A tryptophan sits in a loop just past the end of a helix, in a binding site that mixes greasy side chains with scattered charges. It belongs to our target, the antitoxin Xre/MbcA/ParS-like toxin-binding domain-containing protein from Limimaricola.

Target sequence: MNMEHGLLLDHCTEPDGSINARIMARALGIDISELRQAAPDQARLRETYSIISIVRPWARSASDTWSWYHGKRLARFGGLTPVAMVQAGRVEELKDFLQAGEALVTSWPPAPDMLAMPCDVRPAANS

The binder starts as this nanobody: QVQLVESGGGLVQPGGSLRLSCAASGRTFDLAPLNWVRQPPGKGLEWVSGINPLFDETTYADSVEGRFTIIRDNDKKMVYLQMTSLKTEDTAVYYCARTRGRDGTLDYEGQGTQVTVSS

Backbone model:
């Protein structure tokens, strides 16, 4: 993975396992104060990073990923946002849900400029 | 194992309207982007529209933008394609497909639903 924002997100972890919030905020395209409000300490930063890392490849941009994390109400969880799930200590429940979909969704391809690229459409194995 | 079933096709005059349905089940509906693709007579498949349930994003091919609307109904576990201002060029078999893998390959599992636009 050699996208500029992907490289920055991969580089936000330090050798001791801590998260560099300045690098993470830059990789997400947000102000560091916004990240600190959602994740005020290292424990919350690590949890936030773990969720965002699952979803980032599915989004068109880092900004879409952050908008999802902070604002998407999840019907499966009674309307809680991902950030509210994390704040409520339900990180593993959210991870289990997201990881169950990983084999089905690894990219979201249709931006307008991607319509000029070949889209390989095939029948599923003879269902 | 069949997760996607299309219905709602038919014969319609130019300028008419039609709504296609895709029944989806399991975790596919909650997580995976769903797409409509179509195959005009004697031609290859082409992508029409898609909806991503994680990001509430809808997208359309240029040829249908402004005329077609993709709609998700969480209660019924359905995705629809509302088609208006239909043209003869929209004649095709329409398939519901999901995005699979990192290369963006679209898989369809049903037999499709025929839409015929003719006067």
């Amino acid at each position: 993975m050699n996208m500029e924002h992907g490289l920055l997100l991969d580089h936000c972890t330090e050798p001791d396992g801590s998260i560099n919030a300045r690098i993470m905020a830059r990789a997400l395209g947000i102000d560091i104060s916004e990240l600190r409000q959602a994740a005020p300490d290292q424990a919350r930063l690590r949890e936030t990073y773990s969720i965002i890392s699952i979803v980032r490849p599915w989004a068109r941009s880092a900004s879409d990923t952050w908008s999802w994390y902070h604002g998407k109400r999840l019907a499966r969880f009674g309307g809680l946002t991902p950030v509210a799930m994390v704040q409520a200590g339900r990180v593993e429940e959210l991870k289990d849900f997201l990881q169950a979909g990983e084999a089905l969704v690894t990219s979201w391809p249709p931006a307008p400029d991607m319509l000029a690229m070949p889209c390989d459409v095939r029948p599923a194995a003879n269902s | 194992q069949v997760q996607l079933v299309e219905s709602g096709g038919g014969l319609v005059q130019p300028g008419g309207s039609l709504r296609l349905s895709c029944a989806a089940s399991g975790r596919t509906f909650d997580l995976a982007p769903l797409n409509w693709v179509r195959q005009p007579p004697g031609k290859g498949l082409e992508w029409v529209s898609g909806i991503n349930p994680l990001f509430d994003e809808t997208t359309y091919a240029d040829s249908v933008e402004g005329r077609f609307t993709i709609i998700r109904d969480n209660d019924k576990k359905m995705v629809y394609l509302q088609m208006t201002s239909l043209k003869t060029e929209d004649t095709a078999v329409y398939y519901c497909a999901r995005t699979r893998g990192r290369d963006g390959t679209l898989d369809y599992e049903g037999q499709g639903t025929q839409v015929t636009v003719s006067s």

Every structure and outcome here is computed, with no experiment behind it. Residues are numbered sequentially along each chain, not by an antibody scheme. All mutations are in the binder, and each mutant builds on the running best.

## L31->H

Binder L31 rests against target F97 and G101. Is L31->H predicted to make the binder stick better? No, worse. The mutant finds no reliable pose, perhaps because polar histidine suits this greasy patch poorly.

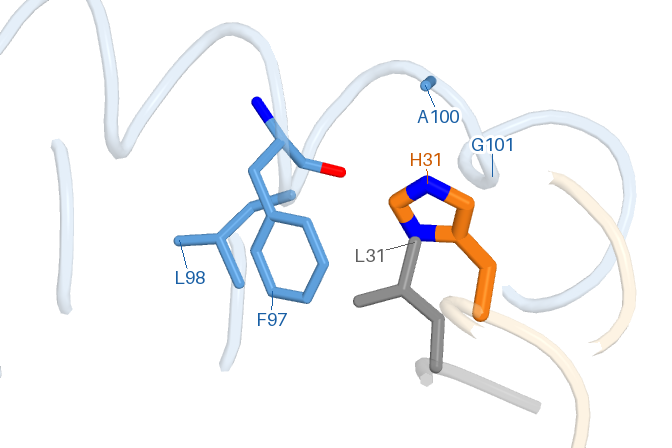
L31->H near target F97 and G101, with the old side chain gray, the new one orange and target residues blue. These views use one predicted model apiece and draw its polar contacts as dashes; the text follows the consensus of the predictions, so the two can differ.

## D30->L, L31->W and A32->T

Binder D30 and L31 both touch target F97, while binder A32 meets target L104. Do D30->L, L31->W and A32->T compromise predicted recognition? Yes, they do. The pose becomes uncertain. Extra bulk may crowd the loop, though no single mutation can be blamed.

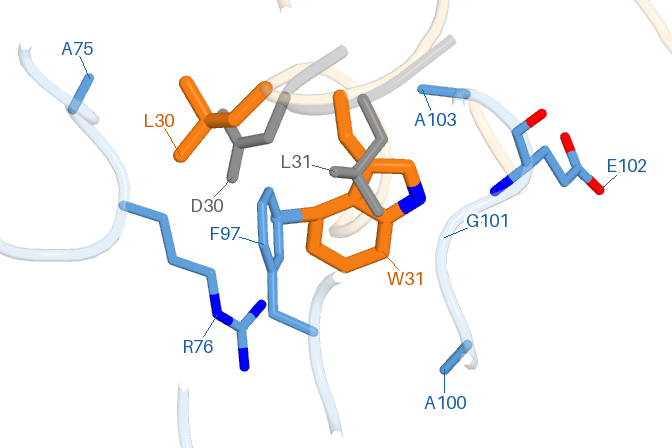
L31->W and D30->L near target A75, R76, F97 and G101.

## N52->H, T99->M and R102->T

Binder N52 lies against target W108, the loop tryptophan. Binder T99 grazes target L104 and S107, and binder R102 meets target T106. Would N52->H, T99->M and R102->T help or hurt the modelled interaction? They hurt, leaving no dependable structure to explain why.

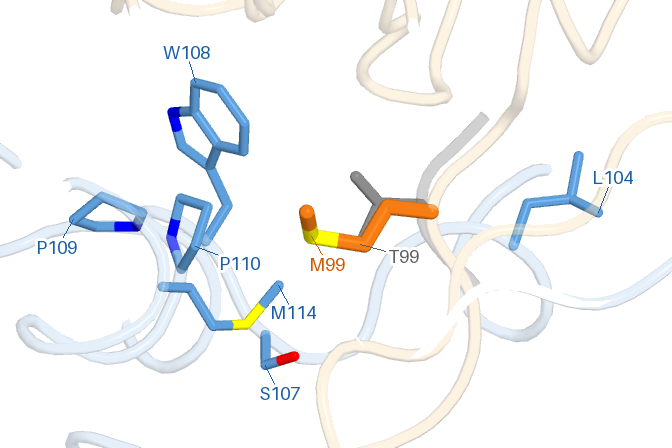
T99->M near target L104, S107 and W108.

## E57->R and T105->S

Binder E57 forms a salt bridge with target R60 and a hydrogen bond to W108, but sits near the target's negative D64. Binder T105 touches target R122. With E57->R and T105->S, is binding expected to be less or more avid? Less avid. No trustworthy pose emerges; facing R60 with another positive charge may contribute.

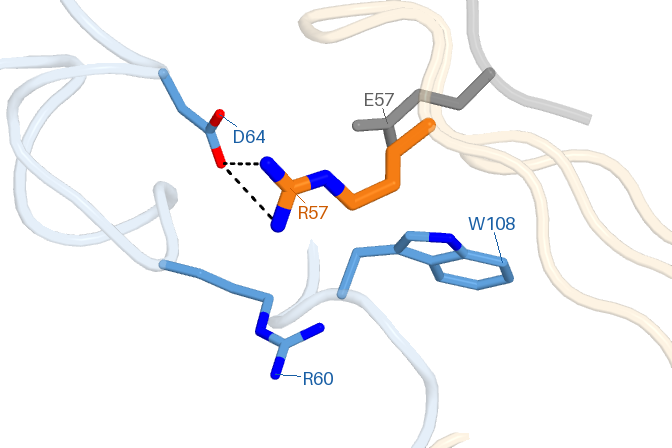
E57->R near target R60, D64 and W108.

## D103->T

Binder D103 has no lasting target contact. Is D103->T an improvement in predicted binding? Yes, and it becomes the running best. The threonine makes no steady contact either, although binder L31 now reaches target L98. The effect seems indirect.

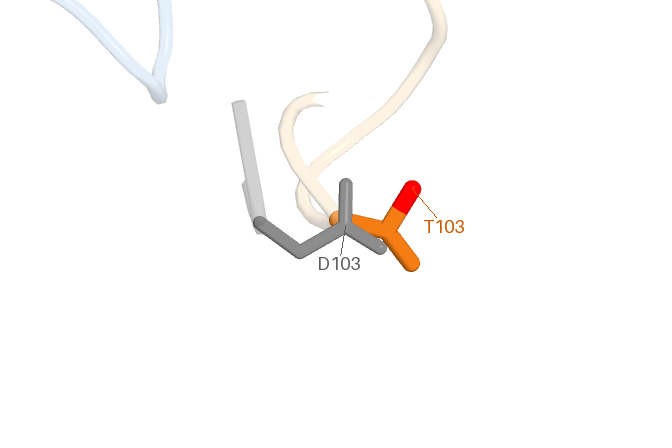
D103->T, with no target residue close enough to draw.

## A32->T, N52->E and E57->Y

Binder A32 touches target L104, binder N52 and E57 meet target W108, and E57 also sits by target R60 and D64. Should we expect A32->T, N52->E and E57->Y to make the binder stick better? Yes, predicted binding improves greatly, and all three carry forward.

The pose shifts. Y57 lies against target A59, R60 and D64, hydrogen bonding to D64 and the backbone of R60. E52 stays on W108, T32 only brushes L104, and binder T28 and P33 lose target L104 and V105, respectively. Trading repulsion from D64 for a hydrogen bond plausibly helps, but this mutant cannot apportion credit.

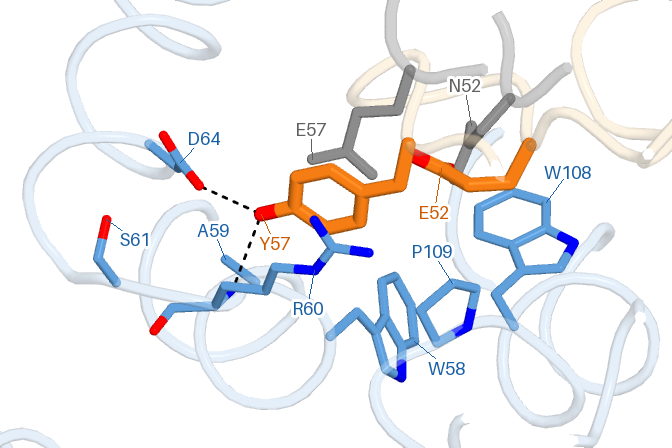
E57->Y and N52->E near target A59, R60, D64 and W108.

## Y57->H

Binder Y57 both packs and hydrogen bonds at target R60 and D64. Does Y57->H compromise modelled recognition? Yes, so tyrosine stays. Histidine hydrogen bonds to both but no longer nestles against target A59 or D64, suggesting that the larger ring's fit matters.

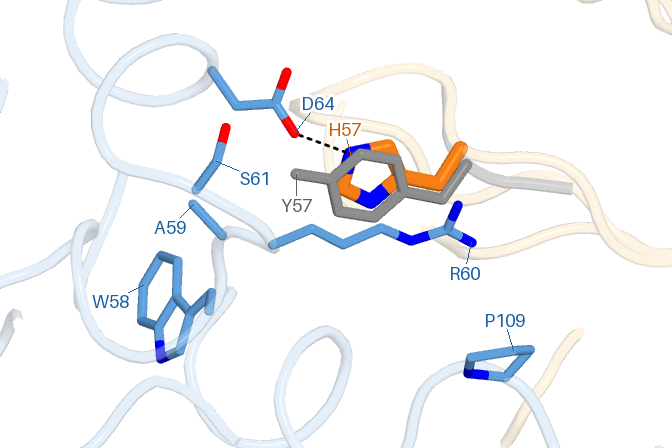
Y57->H near target A59, R60 and D64.

## P53->G and L106->V

The backbone of binder P53 hydrogen bonds to target K72. Binder L106 pairs backbones with target D120 and R122 and touches V121 between them. Would P53->G and L106->V help or hurt? They help the predicted interaction, and both join the running best.

V106 keeps those contacts, while G53 only skims K72. Binder T28 and L31 gain target L104, and binder L54 gains target V55. Flexible glycine may let its loop settle, though valine could contribute too.

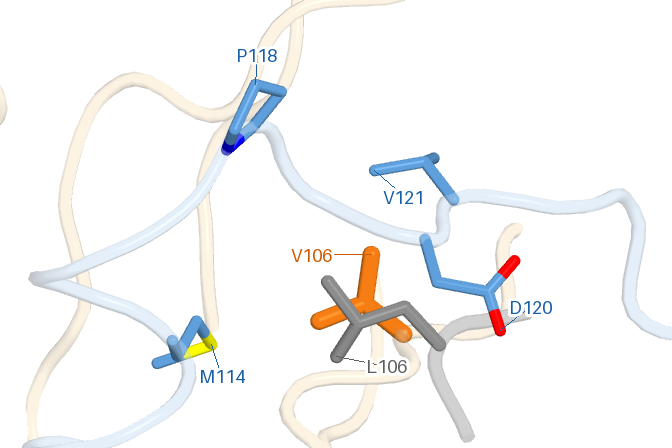
L106->V near target M114, D120 and V121.

## E52->P, Y57->F and R100->I

Binder E52 touches target W108, binder Y57 bonds to target R60 and D64, and binder R100 sits near the target's positive R122. Do E52->P, Y57->F and R100->I make computed binding less or more avid? Far less avid.

In a shifted pose, P52 still meets W108 and I100 removes the like-charge pairing, but F57, touching target R60 and L115, loses tyrosine's hydrogen bonds. The missing hydroxyl is a likely cause, though proline could also strain the loop.

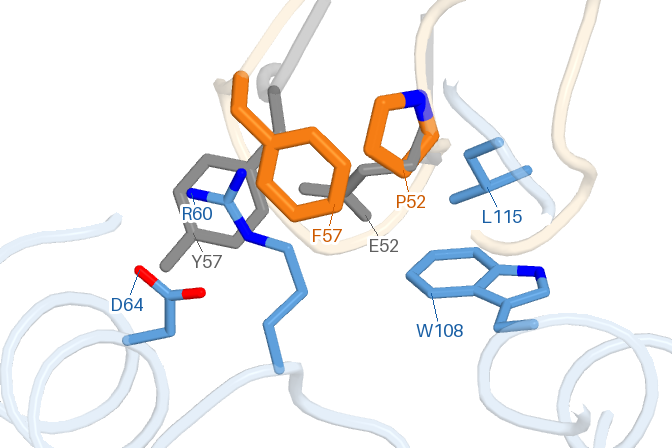
Y57->F and E52->P near target R60, D64 and W108, with the old binder laid onto the new pose.

## D30->E, Y57->R and D107->E

Binder D30 hydrogen bonds to the backbone of target A75 and R76. Binder Y57 holds target R60 and D64, and binder D107 grazes target R122. Are D30->E, Y57->R and D107->E a predicted improvement? No, a large regression.

E30 keeps its bonds and E107 reaches target A124, but the pose moves and binder L31 loses target L104 and V105. R57 gives up the hydrogen bonds and puts positive charge beside R60, probably a costly exchange.

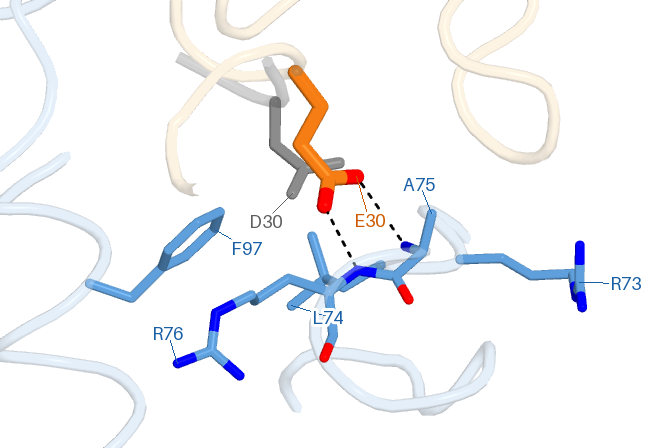
D30->E near target L74, A75, R76 and F97.

## D30->E and E52->K

Binder D30 sits against target L74, A75 and F97, and binder E52 against target W108. Do D30->E and E52->K make the modelled binder stick better? No, they make it worse.

E30 keeps its contacts, and K52 adds target M114 and a hydrogen bond to the backbone of target V105. However, binder P33, W47 and N74 lose target W108, L115 and R73, respectively, which may outweigh the gains.

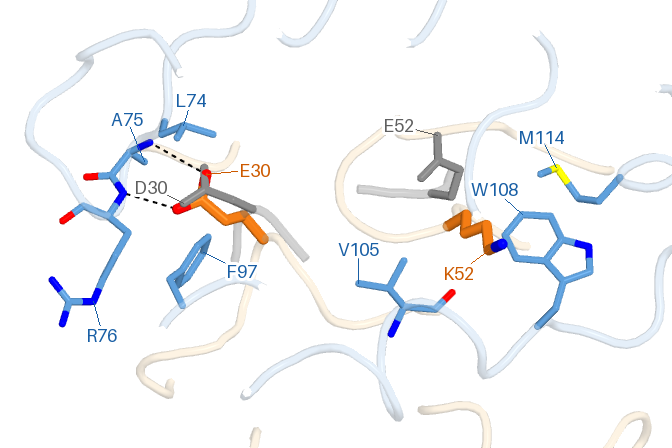
D30->E and E52->K near target A75, F97, V105 and W108.

## R102->L

Binder R102 now only brushes target T106. Does R102->L compromise recognition? No, predicted recognition is about the same, and the running best keeps arginine. Leucine finds no steady partner, so there seems little at stake here.

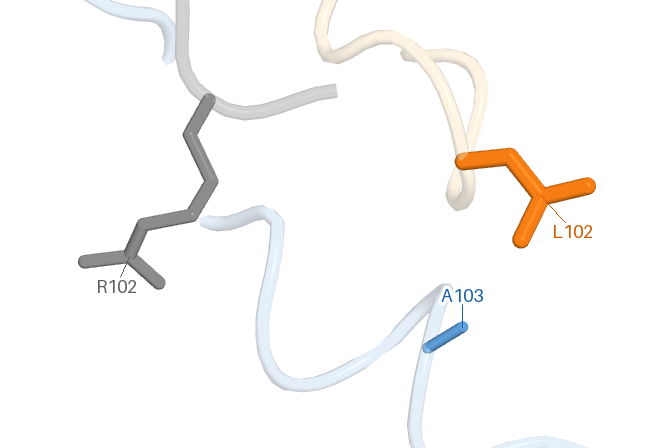
R102->L near target A103, with the old binder laid onto the new pose.

## D30->E, E52->D and V106->L

Binder D30, E52 and V106 touch target F97, W108 and V121, respectively. Would D30->E, E52->D and V106->L help or hurt the computed interaction? They hurt.

D52 stays on W108 and L106 adds target C119, but E30 loses F97 and binder L31 loses target L104. Small changes in side-chain length may together disturb the fit.

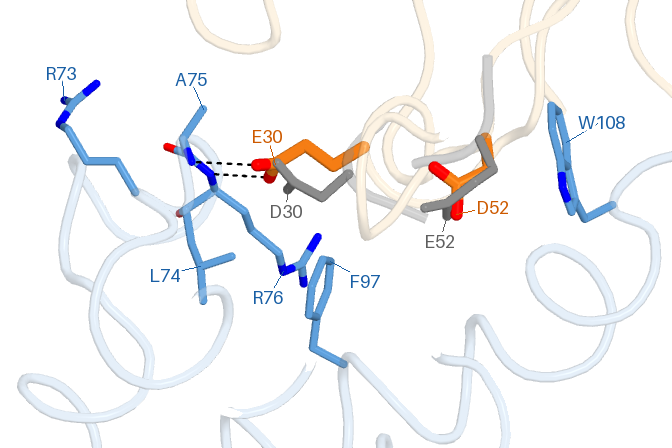
D30->E and E52->D near target A75, F97 and W108.

## L31->N

Binder L31 nestles among target F97, L104 and V105. Is the L31->N mutant predicted to bind less or more avidly? Much less avidly. The pose shifts, and asparagine keeps only F97. As with histidine, a polar group appears ill suited to this hydrophobic surface.

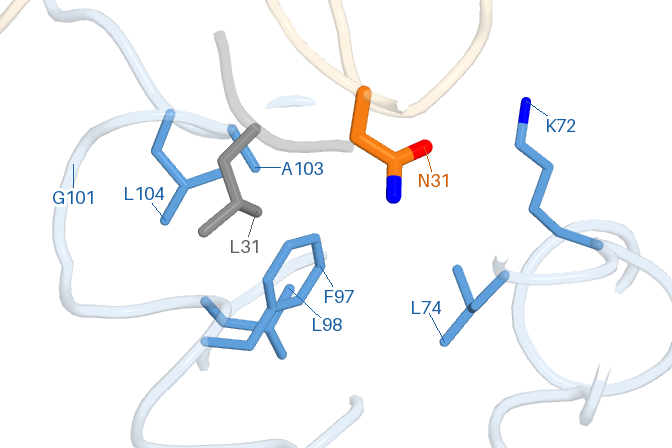
L31->N near target F97, G101 and L104.

## V106->W and Y108->R

Binder V106 pairs backbones with target D120 and R122, while binder Y108 lies along target V121 to P123. Do V106->W and Y108->R improve predicted binding? No, it is neither better nor worse, and neither is kept.

W106 merely grazes target M114, and R108 has no stable contact. The contacts do not explain why these losses cost so little.

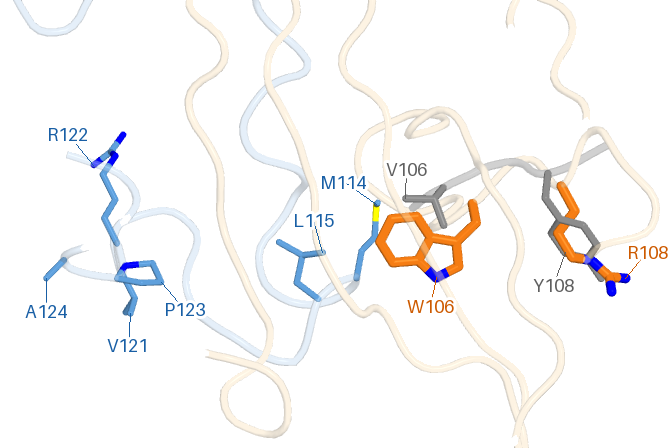
V106->W and Y108->R near target M114, V121, R122 and P123.

## F29->W

Binder F29 makes only glancing contact with target A75. Does F29->W make the binder stick better? No, predicted binding worsens. Tryptophan holds no steady target contact, so the cause is unclear; its bulk may disturb the binder's own loop.

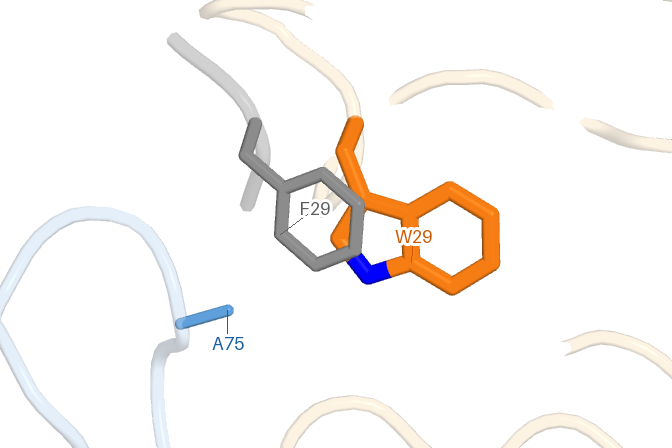
F29->W near target A75.

## I51->W and Y57->I

Binder I51 skims target W108, while binder Y57 bonds to target R60 and D64. Do I51->W and Y57->I compromise predicted recognition? Yes, severely. The mutant cannot be placed reliably. Isoleucine lacks tyrosine's ring and hydroxyl, and tryptophan may add crowding, but the effects cannot be separated.

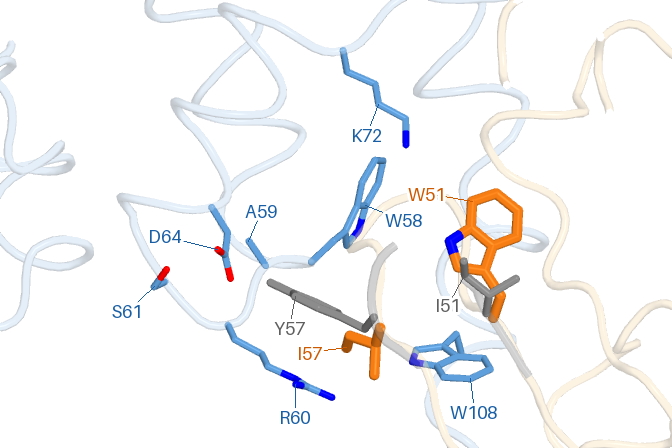
Y57->I and I51->W near target R60, D64 and W108, with the mutant laid onto the earlier design's pose.

## What this target wants

The best design overall carries A32->T, N52->E, P53->G, E57->Y, D103->T and L106->V. Its interface is modelled with confidence, and its predicted binding is far better than the starting nanobody's.

Final sequence: QVQLVESGGGLVQPGGSLRLSCAASGRTFDLTPLNWVRQPPGKGLEWVSGIEGLFDYTTYADSVEGRFTIIRDNDKKMVYLQMTSLKTEDTAVYYCARTRGRTGTVDYEGQGTQVTVSS

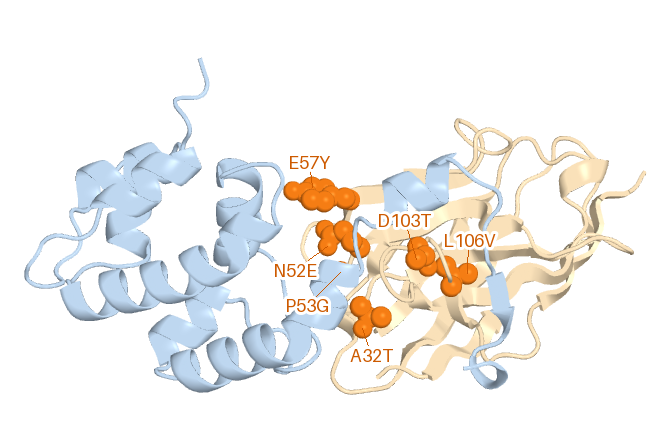
The final complex, with the target pale blue, the binder pale orange and side chains that differ from the start as orange spheres.

The predictions most clearly favor two binder residues. One is tyrosine at 57, whose ring and hydroxyl suit target R60 and D64. The other is hydrophobic leucine at 31, against target F97, L104 and V105.

In the favored model, binder D30 bonds to the backbone of target A75 and R76, and binder E52 rests on target W108, though neither position is varied alone. Binder L54 and F55 cover target V55, W58 and W68, and binder D56 pairs with target K72, all untested by mutation. Binder 102 tolerates leucine, and 106 and 108 tolerate a drastic joint change despite their contacts.

The predictions argue against polar residues at binder 31, tryptophan at 29, and giving up tyrosine at 57. Glutamate at 30 also deserves caution: every mutant carrying it fares worse, although always alongside other mutations.